Substitutions in a nanobody against a DUF1801 protein

The target is a DUF1801 domain-containing protein from Chitinophaga.

Target sequence: MANKIDEFVTKLKHPLKAEIEEAIKIIRGASNDLDEDVKWGGPSFDYKEPMATMNPRITDYVVFIFHKGELIKDKSGLLEPAPKGKAYLKLHSMKEIKDNKMNIQNIVKTWIKIMNA

Starting nanobody, numbered sequentially rather than by an antibody scheme: DVQLQASGGGSVQAGGSLRLSCVASQNILRFEFLGWYRQVPGSQRERVALIIDEGTLIAGSVEGRFTISRDNAKNSIYLQMNNLKPEDSAVYYCRAIGDNSYWGQGTQVTVSS

Predicted complex (target, then binder):
Amino acid sequence: MANKIDEFVTKLKHPLKAEIEEAIKIIRGASNDLDEDVKWGGPSFDYKEPMATMNPRITDYVVFIFHKGELIKDKSGLLEPAPKGKAYLKLHSMKEIKDNKMNIQNIVKTWIKIMNA
Amino acid sequence: DVQLQASGGGSVQAGGSLRLSCVASQNILRFEFLGWYRQVPGSQRERVALIIDEGTLIAGSVEGRFTISRDNAKNSIYLQMNNLKPEDSAVYYCRAIGDNSYWGQGTQVTVSS
């Protein structure tokens, strides 16, 4: 079966395409158990429940919406609170993405820890 | 070294309510997660509700009907179960998760149609 995120990104016309690819690689690297799909017009990652979806219509930065991000205790401060229990992960540059690899992966691992509880 | 005592189960007609209680032998603020789980014979234990420091997670099958809460002064967690259905019949277990995981002994809930 073809990976829907890879198909989506291959066709994507976005000024930050390289940054999007790196962020997806980092999220994948946090766990082999994430389910990948395209939902709401963007790359989506699930673990037992929906975790995060990228909004490709924002062109100034890479943004992942963590659907229940309020549950994720994030010491790094990367998650910005959003309405209805959501949180945003906003990544403005390749440097920011690479500098925060561990912090991004810890967010993903925390979601997995919650879902495995 | 951590003991959880669950209570409040019983028999109730469909549409009824029950409130489950679980008292911990240690300060519940020490735990990362506090939750209620249920099990019917022959099935795996399933998570019903979880308190995480900044919020709660409720299973979709009981969303809108069950509420989890805590009273830190009483070292207790609760499960309010409203509009009960026969499929809610199970043994209910409280759980506290920190460095280690601790379970209560369970309390039976039986919902008759």
């Amino acid at each position: 079966m073809a990976n829907k995120i890879d198909e989506f990104v291959t066709k994507l016309k976005h000024p930050l395409k390289a940054e999007i690819e790196e962020a997806i690689k980092i999220i994948r690297g946090a766990s082999n158990d994430l389910d990948e799909d395209v939902k709401w017009g963007g790359p989506s990652f699930d673990y037992k429940e929906p975790m995060a979806t990228m909004n490709p219509r924002i062109t100034d930065y890479v943004v992942f919406i963590f659907h229940k991000g309020e549950l994720i205790k994030d010491k790094s401060g990367l998650l910005e609170p959003a309405p209805k229990g959501k949180a945003y992960l906003k990544l403005h540059s390749m440097k920011e993405i690479k500098d925060n690899k561990m912090n991004i992966q810890n967010i993903v691992k925390t979601w997995i820890k919650i879902m495995n509880a | 070294d951590v003991q959880l005592q669950a209570s409040g189960g019983g028999s109730v007609q469909a549409g009824g309510s029950l409130r489950l209680s679980c008292v911990a032998s240690q300060n519940i603020l020490r735990f990362e997660f506090l939750g209620w789980y249920r099990q019917v014979p022959g099935s795996q234990r399933e998570r019903v509700a979880l308190i995480i420091d900044e919020g709660t997670l409720i299973a979709g099958s009981v969303e809108g009907r069950f509420t989890i809460s805590r009273d830190n002064a009483k070292n207790s967690i609760y499960l309010q179960m409203n509009n009960l259905k026969p499929e809610d019949s199970a043994v209910y277990y409280c759980r506290a998760i920190g460095d280690n995981s601790y379970w209560g002994q369970g309390t039976q809930v039986t919902v008759s149609s």

All structures and binding outcomes here are computational estimates, and none has been measured.

The first mutant is F33Y+L50I. The binder's F33, in CDR1, rests against target K113, I114 and A117, and its L50, in CDR2, also meets A117. Which is predicted to bind more strongly, the mutant or the starting design? Neither: they look about equivalent, so the starting design remains the running best. Both new side chains keep the old partners, and binder I52 gains a contact with target K73. Keeping an aromatic ring and a branched hydrocarbon probably preserves the fit.

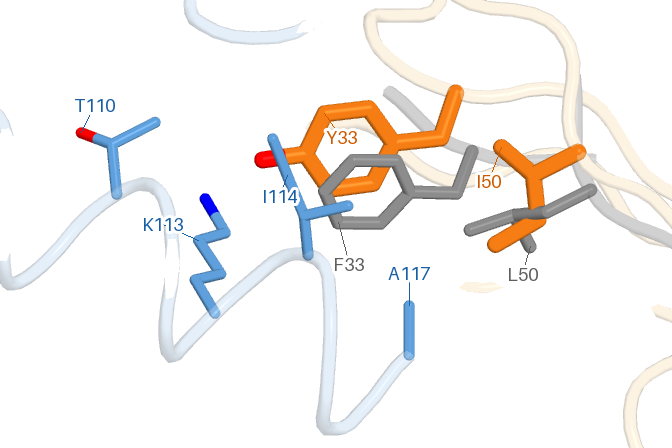
F33Y+L50I beside target T110, K113, I114 and A117, with old side chains in gray, new ones in orange and target residues in blue. Only one of the repeated predictions is pictured each time, with dashes for its possible hydrogen bonds; the text follows the consensus of the predictions, so the two can differ.

F33E+D53W replaces the same ring along with CDR2's D53, which forms a salt bridge with target K73. Is this good or bad for predicted binding? Very bad. The mutant cannot be placed reliably on the target, so its contacts are unknown. Putting a charge against nonpolar target I114 and A117 could be costly, as could losing the salt bridge, but the two effects cannot be separated.

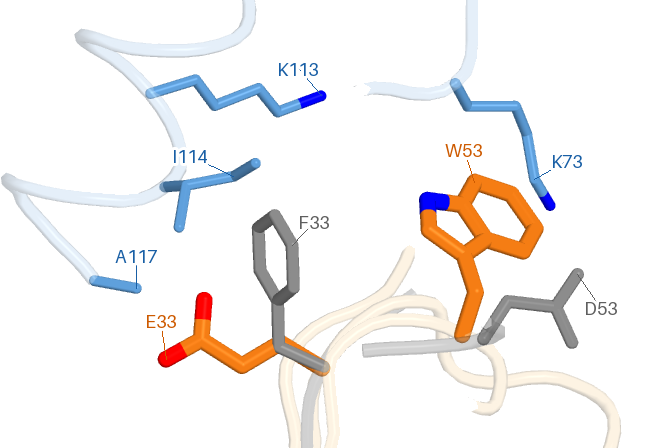
F33E+D53W laid onto the earlier design's pose, with target K73, K113, I114 and A117.

E54D shortens an acidic CDR2 side chain that has no consistent contact with the target. What is the expected consequence for binding? It is essentially unaltered, and the substitution is not kept. D54 finds no lasting partner either, which probably explains why length matters little in this setting.

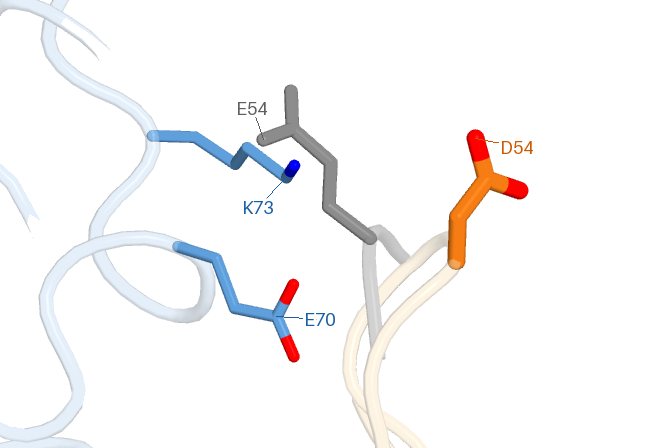
E54D with target E70 and K73.

I97V trims a CDR3 residue that lies against target A117. Is this predicted to be a gain-of-affinity substitution? No, computed affinity falls. V97 no longer holds a contact with the target. Valine is just one carbon smaller than isoleucine, but that carbon appears necessary to reach the small alanine.

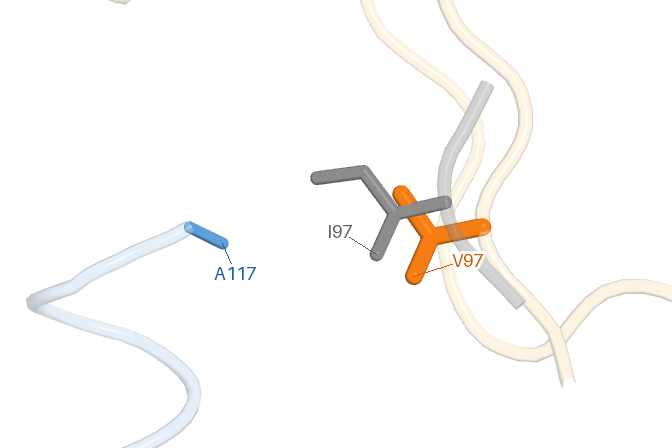
I97V with target A117.

L57I alters a CDR2 residue that sits against target L71. How does it rank against the running best in predicted binding? The running best is stronger. I57 still meets L71, and binder E54 gains contacts with target L71 and K73, but the binder's framework residue R47 loses its hydrogen bond to the backbone of target M115. Moving the side chain's branch point may shift the binder enough to disturb another part of the interface.

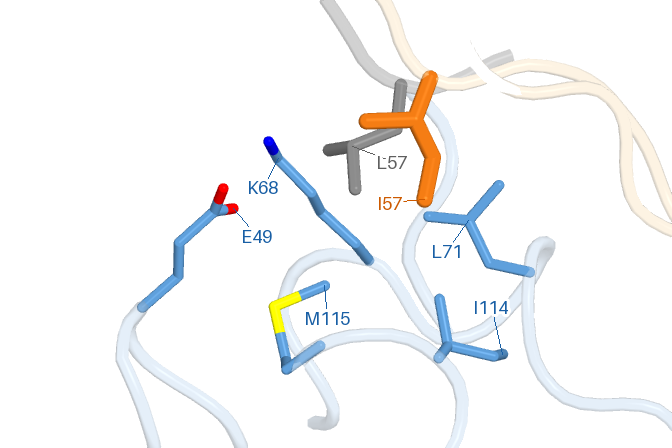
L57I with target E49, K68, L71, I114 and M115.

L57F+R95F puts rings in place of that leucine and of CDR3's R95, which only grazes target A117. Does this help or harm modelled binding? It harms it greatly, and no dependable bound arrangement emerges. Phenylalanine may be too bulky beside target L71, or losing the arginine may unsettle CDR3; either substitution could be responsible.

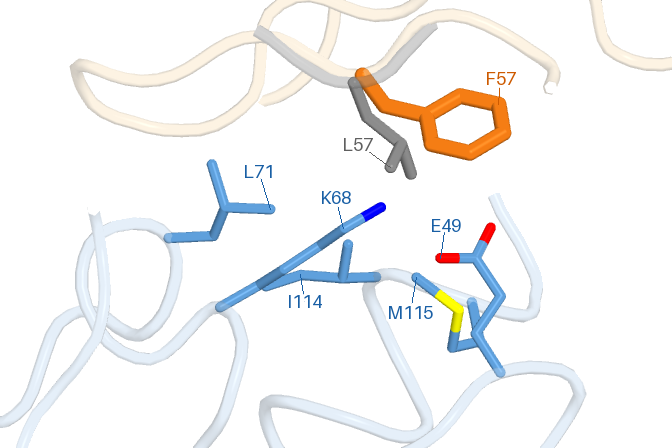
L57F laid onto the earlier design's pose, with target E49, K68, L71, I114 and M115.

D53F+L57R changes the binder's salt-bridge partner for target K73 and its leucine against target L71. What happens to predicted binding? It is sharply reduced, leaving no trustworthy picture of the contacts. Removing an acid and adding an arginine makes CDR2 more positive, which plausibly suits neither the target's lysine nor its nonpolar leucine.

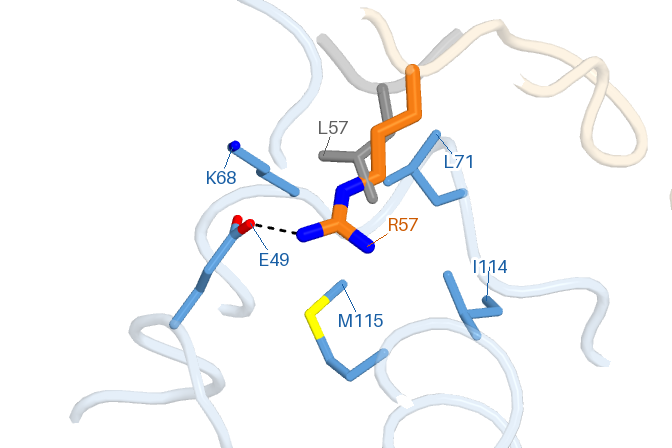
L57R with target E49, K68, L71, I114 and M115.

I52V+T56I involves two CDR2 residues: I52 presses on target L71 and I114, while T56 only brushes L71. Does the pair raise predicted affinity? Yes, and this mutant becomes the running best. V52 keeps the contact with I114 but loses that with L71, and I56 remains at the margin of L71. These contacts do not explain the gain, and neither substitution can be credited alone.

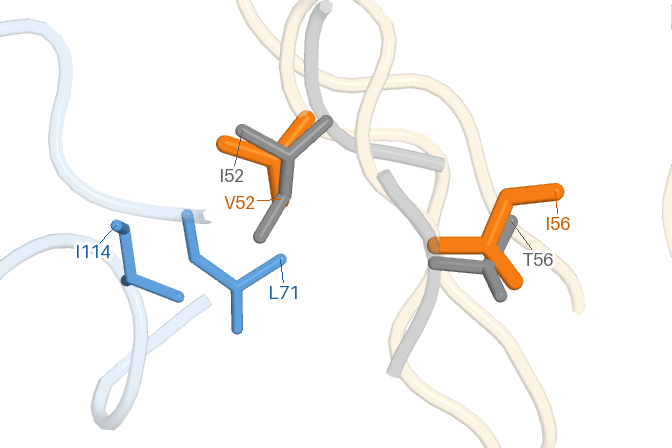
I52V+T56I with target L71 and I114.

L50A+I97L changes two binder side chains that both lean on target A117. Which should bind more strongly, this mutant or the running best? The running best is predicted to win by a wide margin, and the mutant has no well-defined position on the target. Alanine removes much of one side chain and leucine reshapes the other, so together they may open up the snug surroundings of A117.

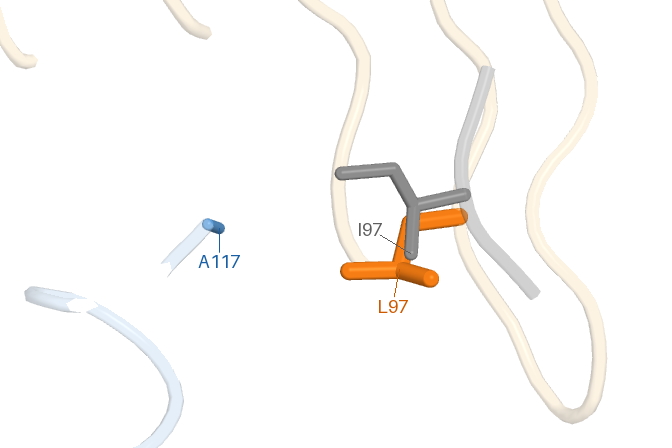
I97L with target A117.

G55S adds a side chain to a CDR2 glycine that has only a glancing contact with target L71. Is it good or bad for predicted binding? Good, and G55S joins I52V+T56I in the running best. S55 lies against target L71 and forms hydrogen bonds with target K73 and the backbone of target E70. A small hydroxyl-bearing side chain seems to reach polar partners that glycine left unused.

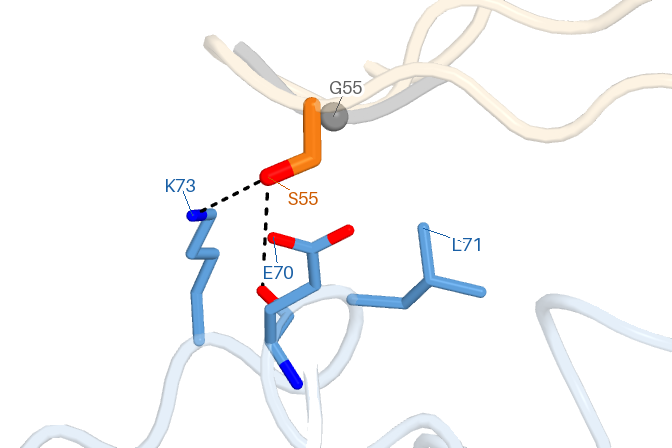
G55S with target E70, L71 and K73.

F33Y+I97Y places tyrosines at binder F33, which covers target K113, I114 and A117, and binder I97, which also meets A117. How does computed binding respond? It drops steeply, and the complex is too uncertain to show contacts. Since F33Y was tolerated alongside L50I, the likelier culprit is I97Y, whose large ring may not fit beside A117. That remains an inference, because I97Y is not tested alone.

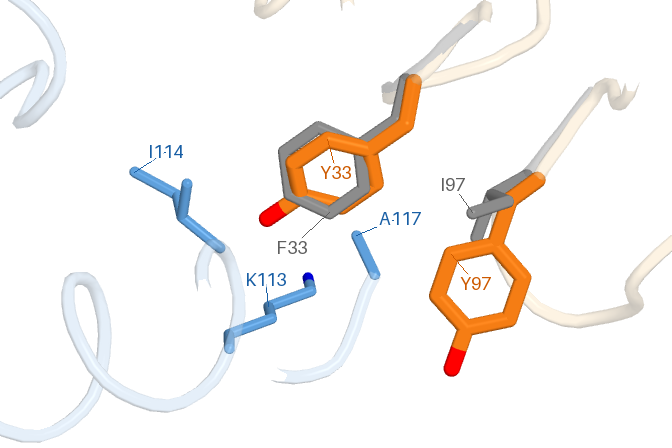
F33Y+I97Y with target K113, I114 and A117.

F33E+S55H replaces that same phenylalanine and the binder serine that bonds to target E70 and K73. Is a gain in affinity predicted? No, a large loss is, with no reliable placement of the binder. Histidine may crowd the serine's site. Both mutants containing F33E fare very poorly, which is consistent with a need for a ring there, although each carries a second substitution.

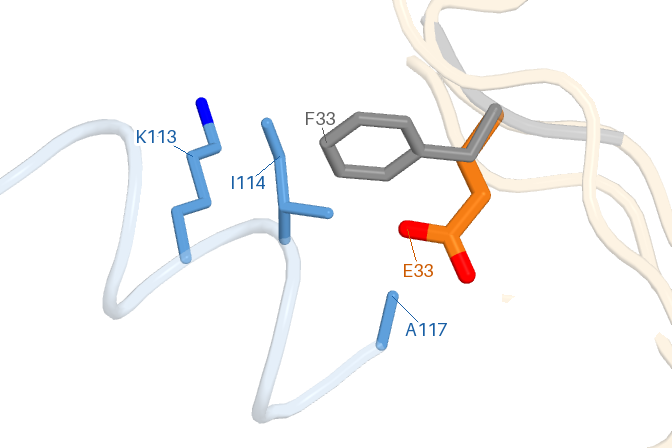
F33E laid onto the earlier design's pose, with target K113, I114 and A117.

D53G+E54D changes neighboring acids in CDR2. In the running best, D53 touches target K73 but no longer forms a salt bridge, and E54 scarcely reaches that lysine. Which design is expected to bind more strongly? The mutant appears stronger and becomes the running best. D54 now forms a salt bridge with K73, while G53 makes little contact. E54D alone made no clear difference earlier, so any benefit from it probably depends on its surroundings. Glycine may let the loop turn the acid toward the lysine.

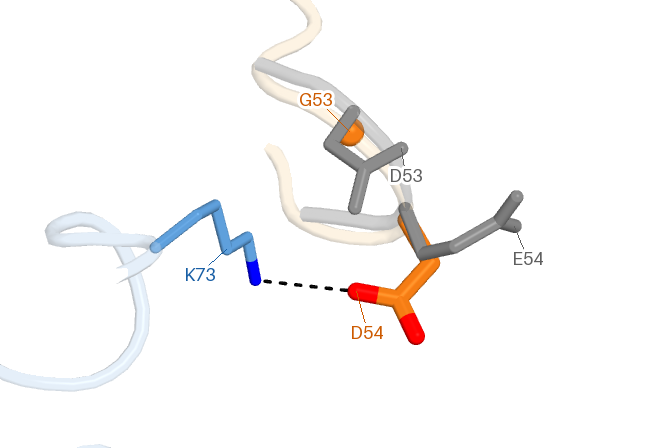
D53G+E54D with target K73.

S55Y+I56L alters the next two CDR2 positions. At this stage S55 rests on target E70 and hydrogen-bonds to target K73, while I56 skims target L71. Is the change favorable for predicted binding? No, it is unfavorable. Y55 still touches E70 but lacks the hydrogen bond, and L56 stays peripheral. Tyrosine probably holds its hydroxyl too far out to stand in for serine, though I56L may also contribute.

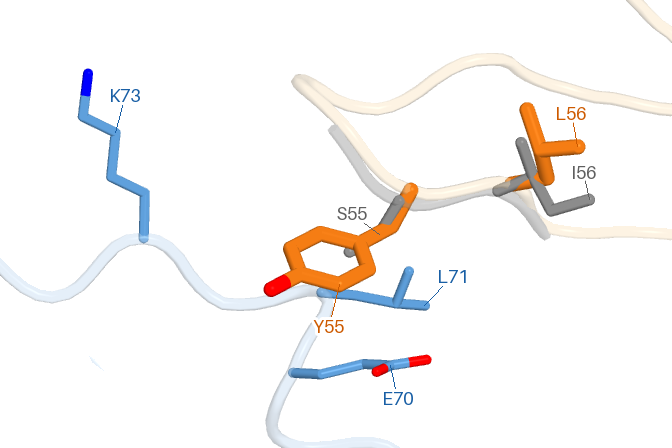
S55Y+I56L with target E70, L71 and K73.

L50P+L57G replaces the binder leucines that meet target A117 and L71, respectively. What is the modelled effect on binding? It is greatly reduced, and no convincing complex is found. Glycine has no side chain to offer L71, while proline restricts the backbone and may distort the strand leading into the CDR2 loop.

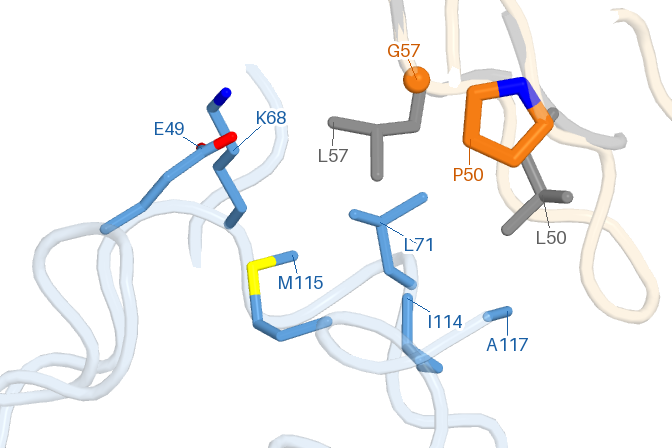
L50P+L57G laid onto the earlier design's pose, with target E49, K68, L71, I114, M115 and A117.

L29S puts a small polar residue in place of a CDR1 leucine with no persistent target contact. Does it improve predicted affinity? No, that is about unchanged, and the running best stands. S29 also finds no regular partner, so the position probably lies outside the interface.

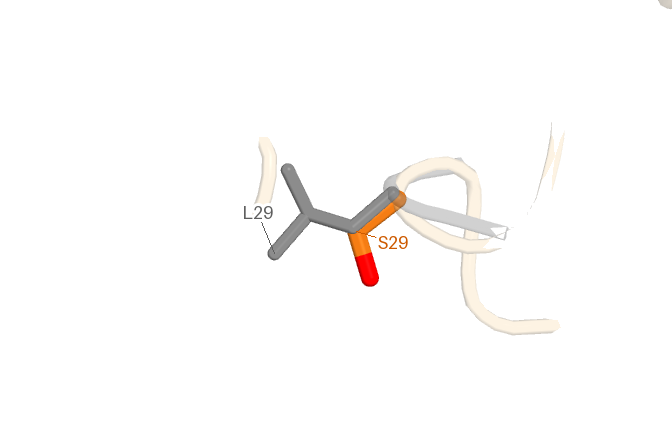
L29S, with no target residue near enough to be drawn.

The best design overall carries I52V+D53G+E54D+G55S+T56I, all in CDR2. It is predicted to bind far better than the starting design, and its interface is modelled with confidence.

Final sequence: DVQLQASGGGSVQAGGSLRLSCVASQNILRFEFLGWYRQVPGSQRERVALIVGDSILIAGSVEGRFTISRDNAKNSIYLQMNNLKPEDSAVYYCRAIGDNSYWGQGTQVTVSS

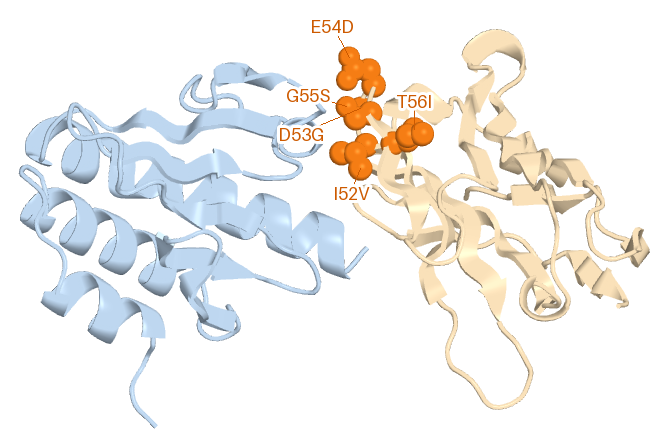
The whole final complex, with the target in pale blue, the binder in pale orange and the side chains that differ from the start as orange spheres.

The predictions favor a binder that fits closely around target K113 to A117. Binder F33 covers K113, I114 and A117, and binder Y37, L50 and I97 also gather around that alanine. This patch appears to suit an aromatic ring at binder position 33, leucine or isoleucine at 50, and isoleucine at 97. Binder E32 forms a salt bridge with target K113, and binder R47 hydrogen-bonds to the backbone of target I114, M115 and A117. The roles of E32, Y37 and R47 rest on modelled contacts alone, since none is substituted.

Around target E70, L71 and K73, the predictions favor short polar side chains next to nonpolar ones. Binder D54, preceded by glycine, and binder S55 both engage K73. Binder L57 sits against L71, and in the final complex binder V52 touches both L71 and target I114. Binder I56 is retained without a clear contact role.

The predictions disfavor shortening binder I97 or changing the branching of binder L57, each of which is costly alone. With less certainty, because the evidence comes from paired substitutions, they also argue against an acid at binder position 33, alanine or proline at 50, bulky rings at 53, 55, 95 or 97, and phenylalanine, arginine or glycine at 57.